# A helical minibinder against 2',5' RNA ligase

The target is a 2',5' RNA ligase, with this sequence: MSVGVILGFPPDIAEELQRWRASFGDPMAGVIPAHITLVTTTPTKDWEATRSHVREVARRQQPFTVTIAGTGSFRPVSPVVFLNVEDGFGHCVNLHEQLQTGPLERELPFAYHPHVTIAHDVAPESLDEAEAVLKDYRATFPVVSMGLYEHDINGIWQLREELDFGIETDPTGGTSGTSGPGGARRR

Its site is a floor of strands, including T117, H120, H151 and W157, bordered by loops. These offer nonpolar side chains such as M28, I32, F74, V77 and F110, along with the acidic D121.

The binder has 67 residues and meets the site with two helices. It starts as: ENNITDEEMIKMLQEQYKEEKKEMEEEAQKLIDAGGDTRAVRMFLEFAIMYLAQFLYFKLIDWRARQ

Predicted complex (target, then binder):
């Protein structure tokens, strides 16, 4: 059994990114939603310990703002174009470090670098297009949860649990309440 | 390696990517042949290839920083 932990996006951002990925011919656009990986595929022997660990990390984390902005590439080494994480980069790194302890402890051969893959394994012209077209792309949104996925024995990635971040540390109840004029006021 | 040019290092890493990707594809085919779900095996393979892609890129970046 293996698990992964990812950040998903608000529906409008997710849908927009999926349309872009499909337009560049990314073969995974219809299979895997756009995401930021926090913990890549990690073997685990103890599902309940893993779930408790990830829940505790989520509970301690505050909601935070993510800005995805501008393109990067793993070329010339490999055929990948991605969107960079700007605001929220440090939060993603911190989450990764907290998650990759205990039952998910694993040594990586490189420093963790959060990103959003938008084109992979397509023609060089499509990679060029993806990098150029989205060069000035920018989206800013709140992230309030992370997804715990399991890679089961049948080879299927399943969302096992969407884990809300700790909302009790927001004294205004900002994630649970929006009201008209009064609710938009700073507190 | 002081005597390796940037162009030579890129070619070495590109070849490593191709070789390791091929090995992952062969392992994925074994899972399919053993009755694994083809779509799910493709998803897992893609995730592994993306990890490899990132790893080799940062290997190049680290090497360049030491020149």
């Amino acid at each position: 059994m293996s698990v992964g932990v990812i950040l998903g996006f608000p529906p409008d951002i997710a849908e927009e990114l999926q349309r872009w990925r499909a337009s560049f011919g990314d073969p995974m656009a219809g299979v895997i939603p756009a995401h930021i990986t926090l913990v890549t595929t990690t073997p685990t022997k103890d599902w309940e310990a893993t779930r408790s660990h990830v829940r505790e990390v989520a509970r301690r984390q505050q909601p935070f703002t993510v800005t995805i902005a501008g393109t990067g590439s793993f070329r010339p080494v490999s055929p990948v174009v991605f969107l960079n994480v700007e605001d929220g980069f440090g939060h993603c790194v911190n989450l990764h470090e907290q998650l990759q302890t205990g039952p998910l402890e694993r040594e990586l051969p490189f420093a963790y670098h959060p990103h959003v893959t938008i084109a992979h394994d397509v023609a060089p012209e499509s990679l060029d297009e993806a990098e150029a077209v989205l060069k000035d792309y920018r989206a800013t949104f709140p992230v309030v949860s992370m997804g715990l996925y399991e890679h089961d024995i049948n080879g299927i990635w399943q969302l096992r649990e969407e884990l809300d971040f700790g909302i009790e540390t927001d004294p205004t109840g900002g994630t649970s309440g929006t009201s008209g004029p009064g609710g938009a006021r700073r507190r | 390696e002081n005597n390796i040019t940037d162009e030579e290092m890129i070619k070495m890493l590109q070849e490593q990517y191709k070789e390791e990707k091929k090995e992952m594809e062969e392992e994925a085919q074994k899972l399919i042949d053993a009755g694994g779900d083809t779509r799910a095996v493709r998803m897992f393979l893609e995730f592994a290839i993306m990890y490899l892609a990132q790893f080799l890129y940062f290997k190049l970046i680290d090497w360049r920083a030491r020149q």

Nothing here is measured in a laboratory: all structures and outcomes are computed predictions. Each mutant is compared with the parent sequence, meaning the best design so far.

## E46->P + F47->Y + F58->Y

On binder helix 2, E46 touches target M28 and hydrogen-bonds to H120, F47 grazes target H35, T40 and T41, and F58 meets target F74 and H113. In short, binding is predicted to worsen, and the substitutions are dropped. Both tyrosines gain contacts, but P46 loses target H120, and proline probably strains the helix.

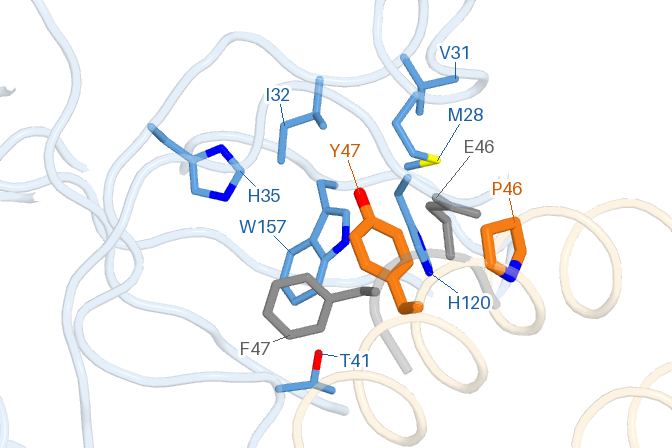
F47->Y and E46->P near target M28, H120 and W157, with old side chains gray, new ones orange and target residues blue. Only one of the repeated predictions is pictured each time, with dashes for its possible hydrogen bonds; the text counts only contacts that most of the models share.

## Y17->T + K21->V + L60->M

On helix 1, Y17 rests on target S78 and P79, while K21 forms a salt bridge with target D121. On helix 2, L60 touches target V77. After these substitutions, the binder is predicted to bind far more loosely, so the parent stays. The mutant cannot be placed reliably, though losing both ring and salt bridge plausibly unmoors helix 1.

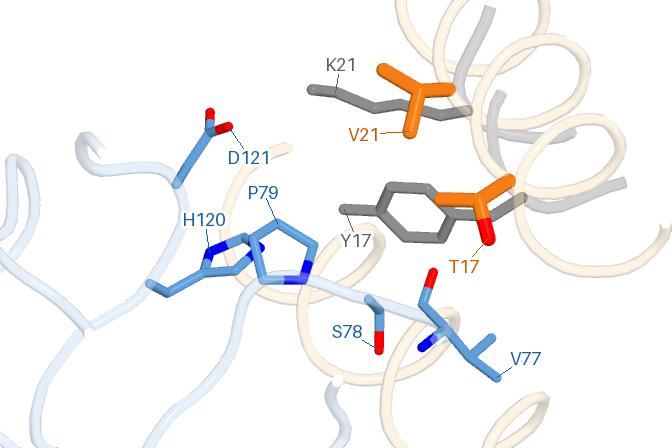
Y17->T and K21->V, laid onto the parent's pose, near target S78, P79 and D121.

## A40->T + F47->I + M50->R

Along helix 2, A40 touches target I156, F47 makes only glancing contact, and M50 lies on target V80, T117 and H120. The modelled grip loosens, and the mutant is set aside. Binder R50 pairs with target D26 but nears the target's like-charged R21 and leaves V80 and T117. The lost packing may contribute, though no substitution is isolated.

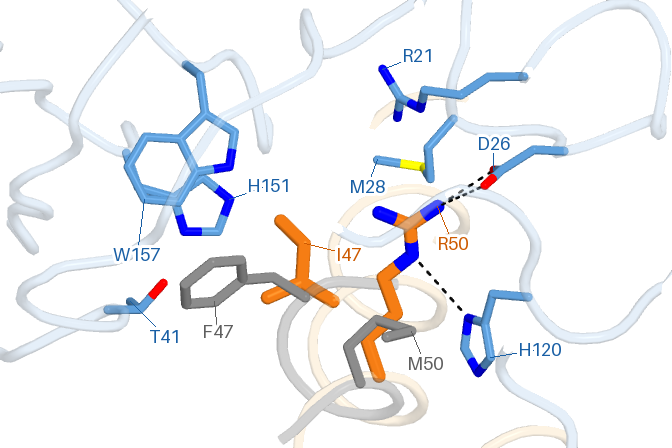
M50->R and F47->I near target R21, D26, H120 and H151.

## E46->Y

Binder E46 contacts target M28 and H120, with its carboxylate close to target D121. The mutant is predicted to associate far more readily and becomes the parent sequence. Y46 keeps the M28 contact, while binder R39 and R42 gain hydrogen bonds to the target backbone at V31 and P27, respectively. Replacing a repelled charge with a neutral ring probably lets helix 2 settle better.

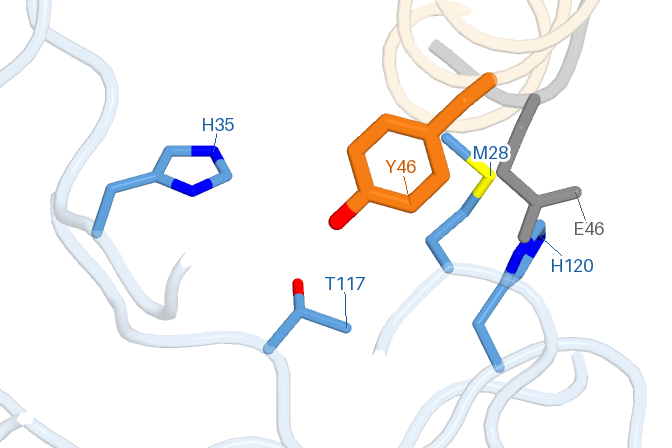
E46->Y near target M28, H35, T117 and H120.

## A40->V

Binder A40 now sits against target G155 and I156. The verdict is weaker predicted binding, so alanine stays. Valine keeps both contacts, but binder R39 loses its hydrogen bond to target V31. A side chain branched at its beta carbon may fit awkwardly here and shift the helix.

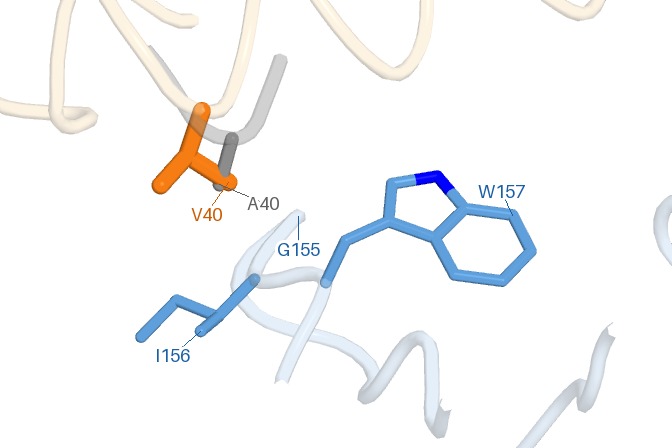
A40->V beside target G155, I156 and W157.

## L13->W + A40->I + F47->T

L13 of helix 1 touches target V77, A40 adjoins target G155 and I156, and F47 now nestles among target I32, H35 and W157. With these changes, looser binding is expected, and none is kept. Binder W13 still meets V77, I40 moves to W157, and T47 hydrogen-bonds to target T40. Those polar bonds may not repay the lost ring, and isoleucine again puts a beta branch at position 40.

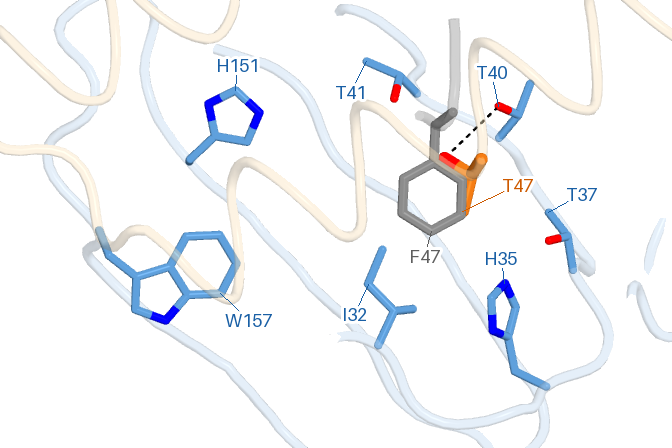
F47->T among target I32, H35, T40 and W157.

## F44->V + F47->Y + I49->G

On helix 2, F44 covers target T41 and H151, F47 meets target I32, H35 and W157, and I49 leans on target H120. The predicted hold slackens, leaving the parent in place. Binder V44 has no stable partner, Y47 loses H35, and G49 scarcely reaches H120. Binder R39 and R42 also lose their bonds to the target backbone, perhaps because glycine destabilizes the helix.

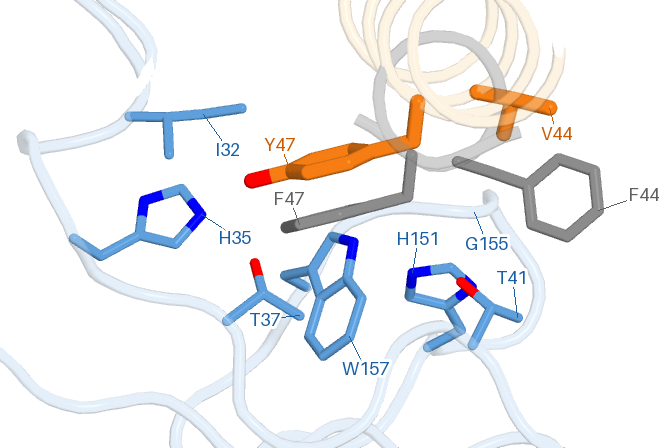
F47->Y and F44->V near target I32, T41, H151 and W157.

## R42->Q

R42, on helix 2, donates a hydrogen bond to the backbone of target P27. The mutant is predicted to associate about as readily as the parent sequence, which is retained. Q42 only brushes target M28, and binder F44 and Y51 lose some packing, suggesting that the P27 bond and those contacts are dispensable.

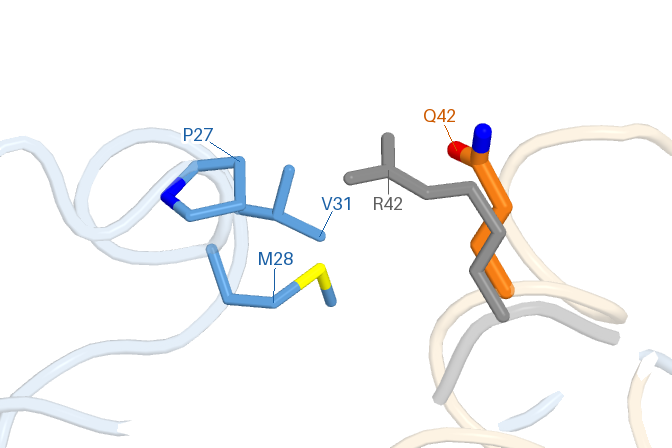
R42->Q beside target P27, M28 and V31.

## M50->D + A53->Y + Y57->L

Further along helix 2, M50 lies on target V80 and H120, the A53 backbone hydrogen-bonds to target S78, and Y57 meets target F74. In brief, predicted binding is far worse, and the mutant is discarded. No dependable pose emerges to explain why. Burying aspartate would be costly, and tyrosine may not fit where alanine approaches the target so closely.

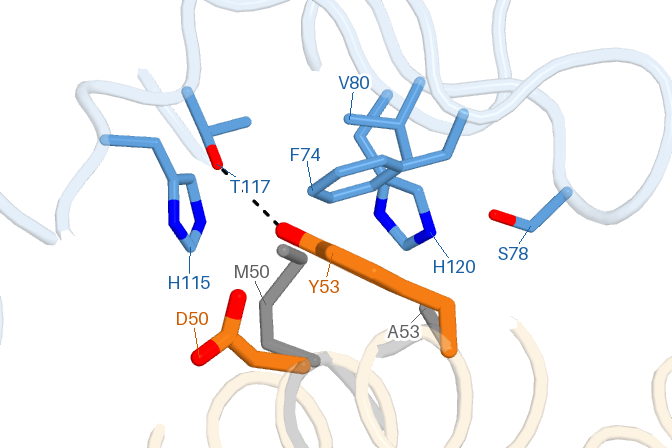
A53->Y and M50->D near target S78, V80 and H120.

## F44->R + F55->I + L60->I

On helix 2, F44 touches target T41 and H151, F55 target P109 and F110, and L60 target V77. Once they are replaced, the binder is expected to bind more loosely, so the parent stands. Both isoleucines keep their partners, while R44 retains only H151. The contacts explain little, though isoleucine may cover P109 and F110 less fully than a ring.

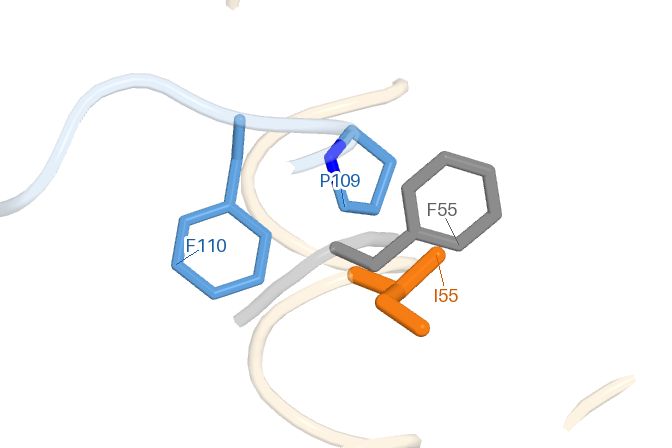
F55->I against target P109 and F110.

## D37->R + Y46->S + F47->Q

D37, in the binder's loop, skims target N154 and G155. Y46 meets target M28, and F47 target I32, H35 and W157. The computed grip weakens, and nothing carries forward. R37 reaches N154 and S46 still touches M28, but Q47 hardly engages the target. Trading two rings for smaller polar groups probably leaves nonpolar surface poorly covered.

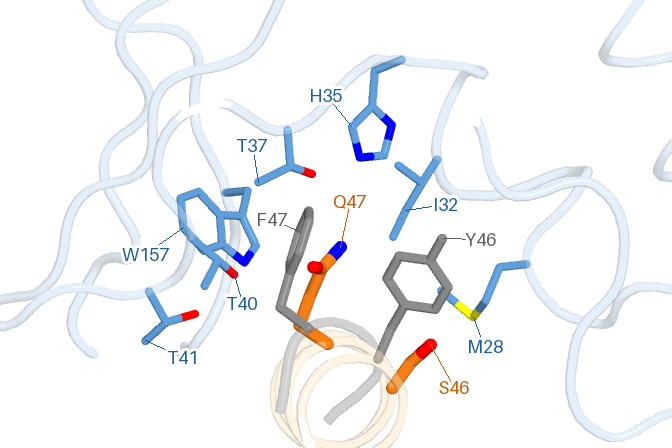
F47->Q and Y46->S near target M28, I32, H35 and W157.

## R39->W + Y46->Q + Y57->S

On helix 2, R39 touches and hydrogen-bonds to target V31, Y46 meets target M28, and Y57 target F74. This mutant is predicted to associate far less readily and is dropped. All three partners remain, and S57 adds hydrogen bonds to target F74 and S78, but binder positions 39 and 42 lose their bonds to the target backbone. The new bonds seem a poor exchange for these and for two tyrosine rings.

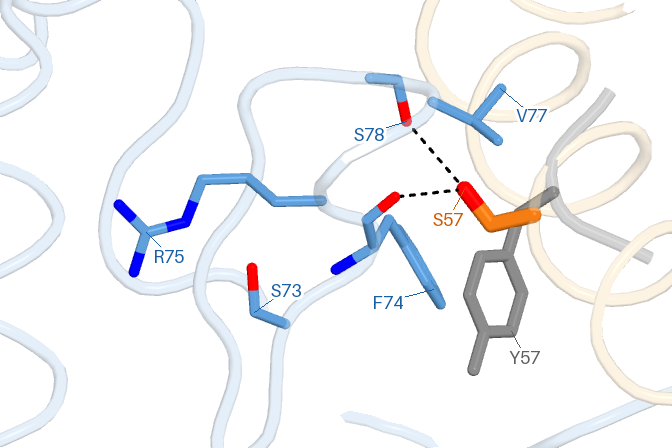
Y57->S near target F74, V77 and S78.

## R42->K + F44->A + L60->Y

Binder R42 bonds to target P27, F44 covers target T41 and H151, and L60 touches target V77. The upshot is better predicted binding, and all three substitutions join Y46 in the parent sequence. K42 lies against target V31, A44 keeps H151, and Y60 keeps V77. Binder Y17, M43 and Y46 gain packing against target D121, Y149 and H120, respectively. Less bulk at position 44 may let the binder reseat, but the credit cannot be divided.

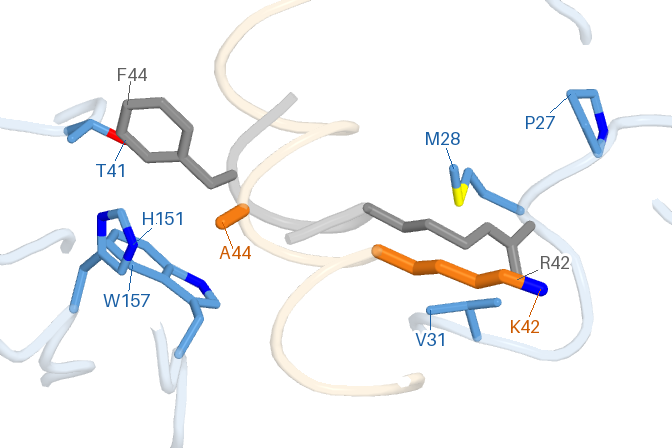
F44->A and R42->K near target P27, V31, T41 and H151.

## A40->Q

In the new parent, A40 touches target I156. After the substitution, the binder is predicted to bind much as before, and alanine is retained. Q40 reaches target W157 as well. Although the parent differs from the one that received valine, this tolerance suggests that beta branching matters more here than size.

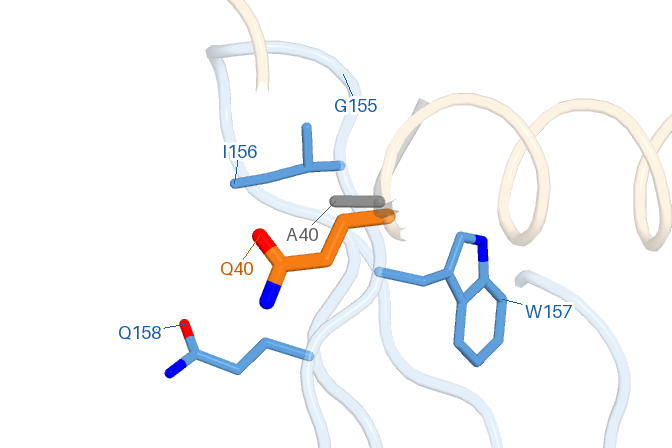
A40->Q beside target G155, I156 and W157.

## Y60->R

Binder Y60 rests on target V77. The modelled grip neither tightens nor loosens, so tyrosine stays. Arginine also lies against V77, probably through the nonpolar stem of its side chain, which implies that this position does not need a ring.

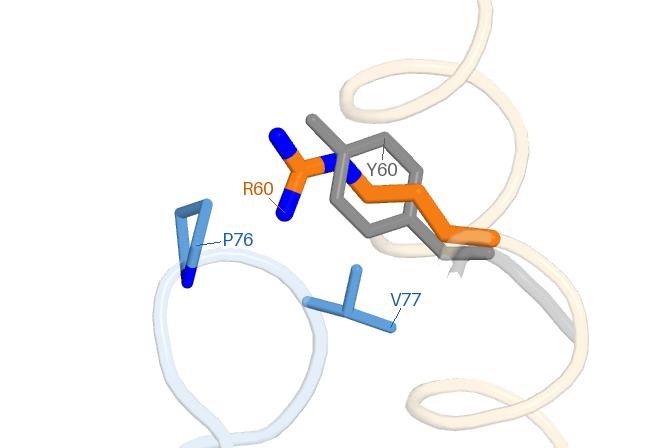
Y60->R beside target P76 and V77.

## Y46->L

Binder Y46 now contacts target M28, I32, H35 and H120. The mutant is predicted to associate less readily and is not adopted. L46 touches target P27 and M28 but gives up I32, H35 and H120. Since leucine is also uncharged, tyrosine's advantage probably includes the reach and flat face of its ring.

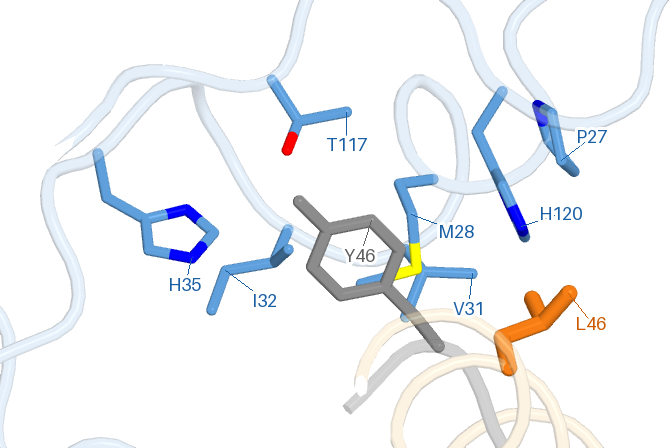
Y46->L among target P27, M28, I32, H35 and H120.

## The resulting design

The best design in the series carries R42->K + F44->A + E46->Y + L60->Y. Its interface is modelled with confidence, and its predicted binding is far better than that of the start.

Its sequence is: ENNITDEEMIKMLQEQYKEEKKEMEEEAQKLIDAGGDTRAVKMALYFAIMYLAQFLYFKYIDWRARQ

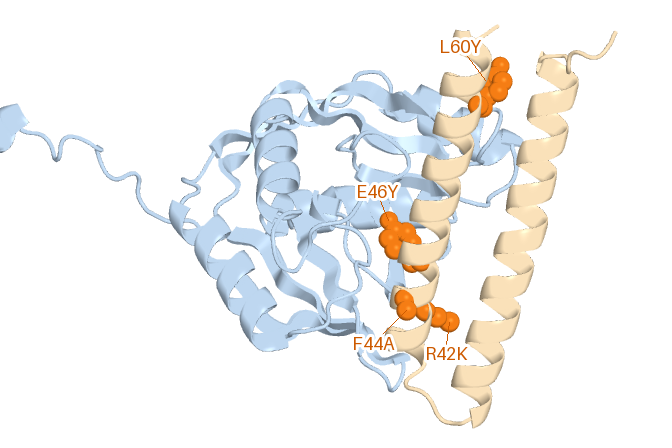
The whole complex, with the target pale blue, the binder pale orange, and the side chains from R42->K + F44->A + E46->Y + L60->Y as orange spheres.

## What this target wants from a binder

The predictions favor a largely aromatic and nonpolar face on helix 2. The clearest preference is for tyrosine at binder position 46, against target M28, I32, H35 and H120. Around it, binder M43 and F47 cover target I32 and W157, M50 lies on target T117 and H120, and the rings of Y51, F55, Y57 and F58 spread over target F74, P109 and F110. Support for these is less direct, coming from modelled contacts or combined substitutions.

Polar anchors appear useful at the edges, where binder R39 bonds to the backbone of target V31, Q14 to that of target P76, and Y17 and K21 engage target D121. Other binder positions allow latitude: 42 accepts arginine, glutamine or lysine, 60 accepts tyrosine or arginine, and alanine suffices at 44 in the best design.

The predictions disfavor glutamate or leucine at binder position 46 and beta branching at 40. With less certainty, they also argue against proline or glycine within helix 2, a charge at 50, bulk at 53, and removing the rings at 17, 47, 55 or 57. On this surface, an added hydrogen bond seldom appears to make up for lost packing.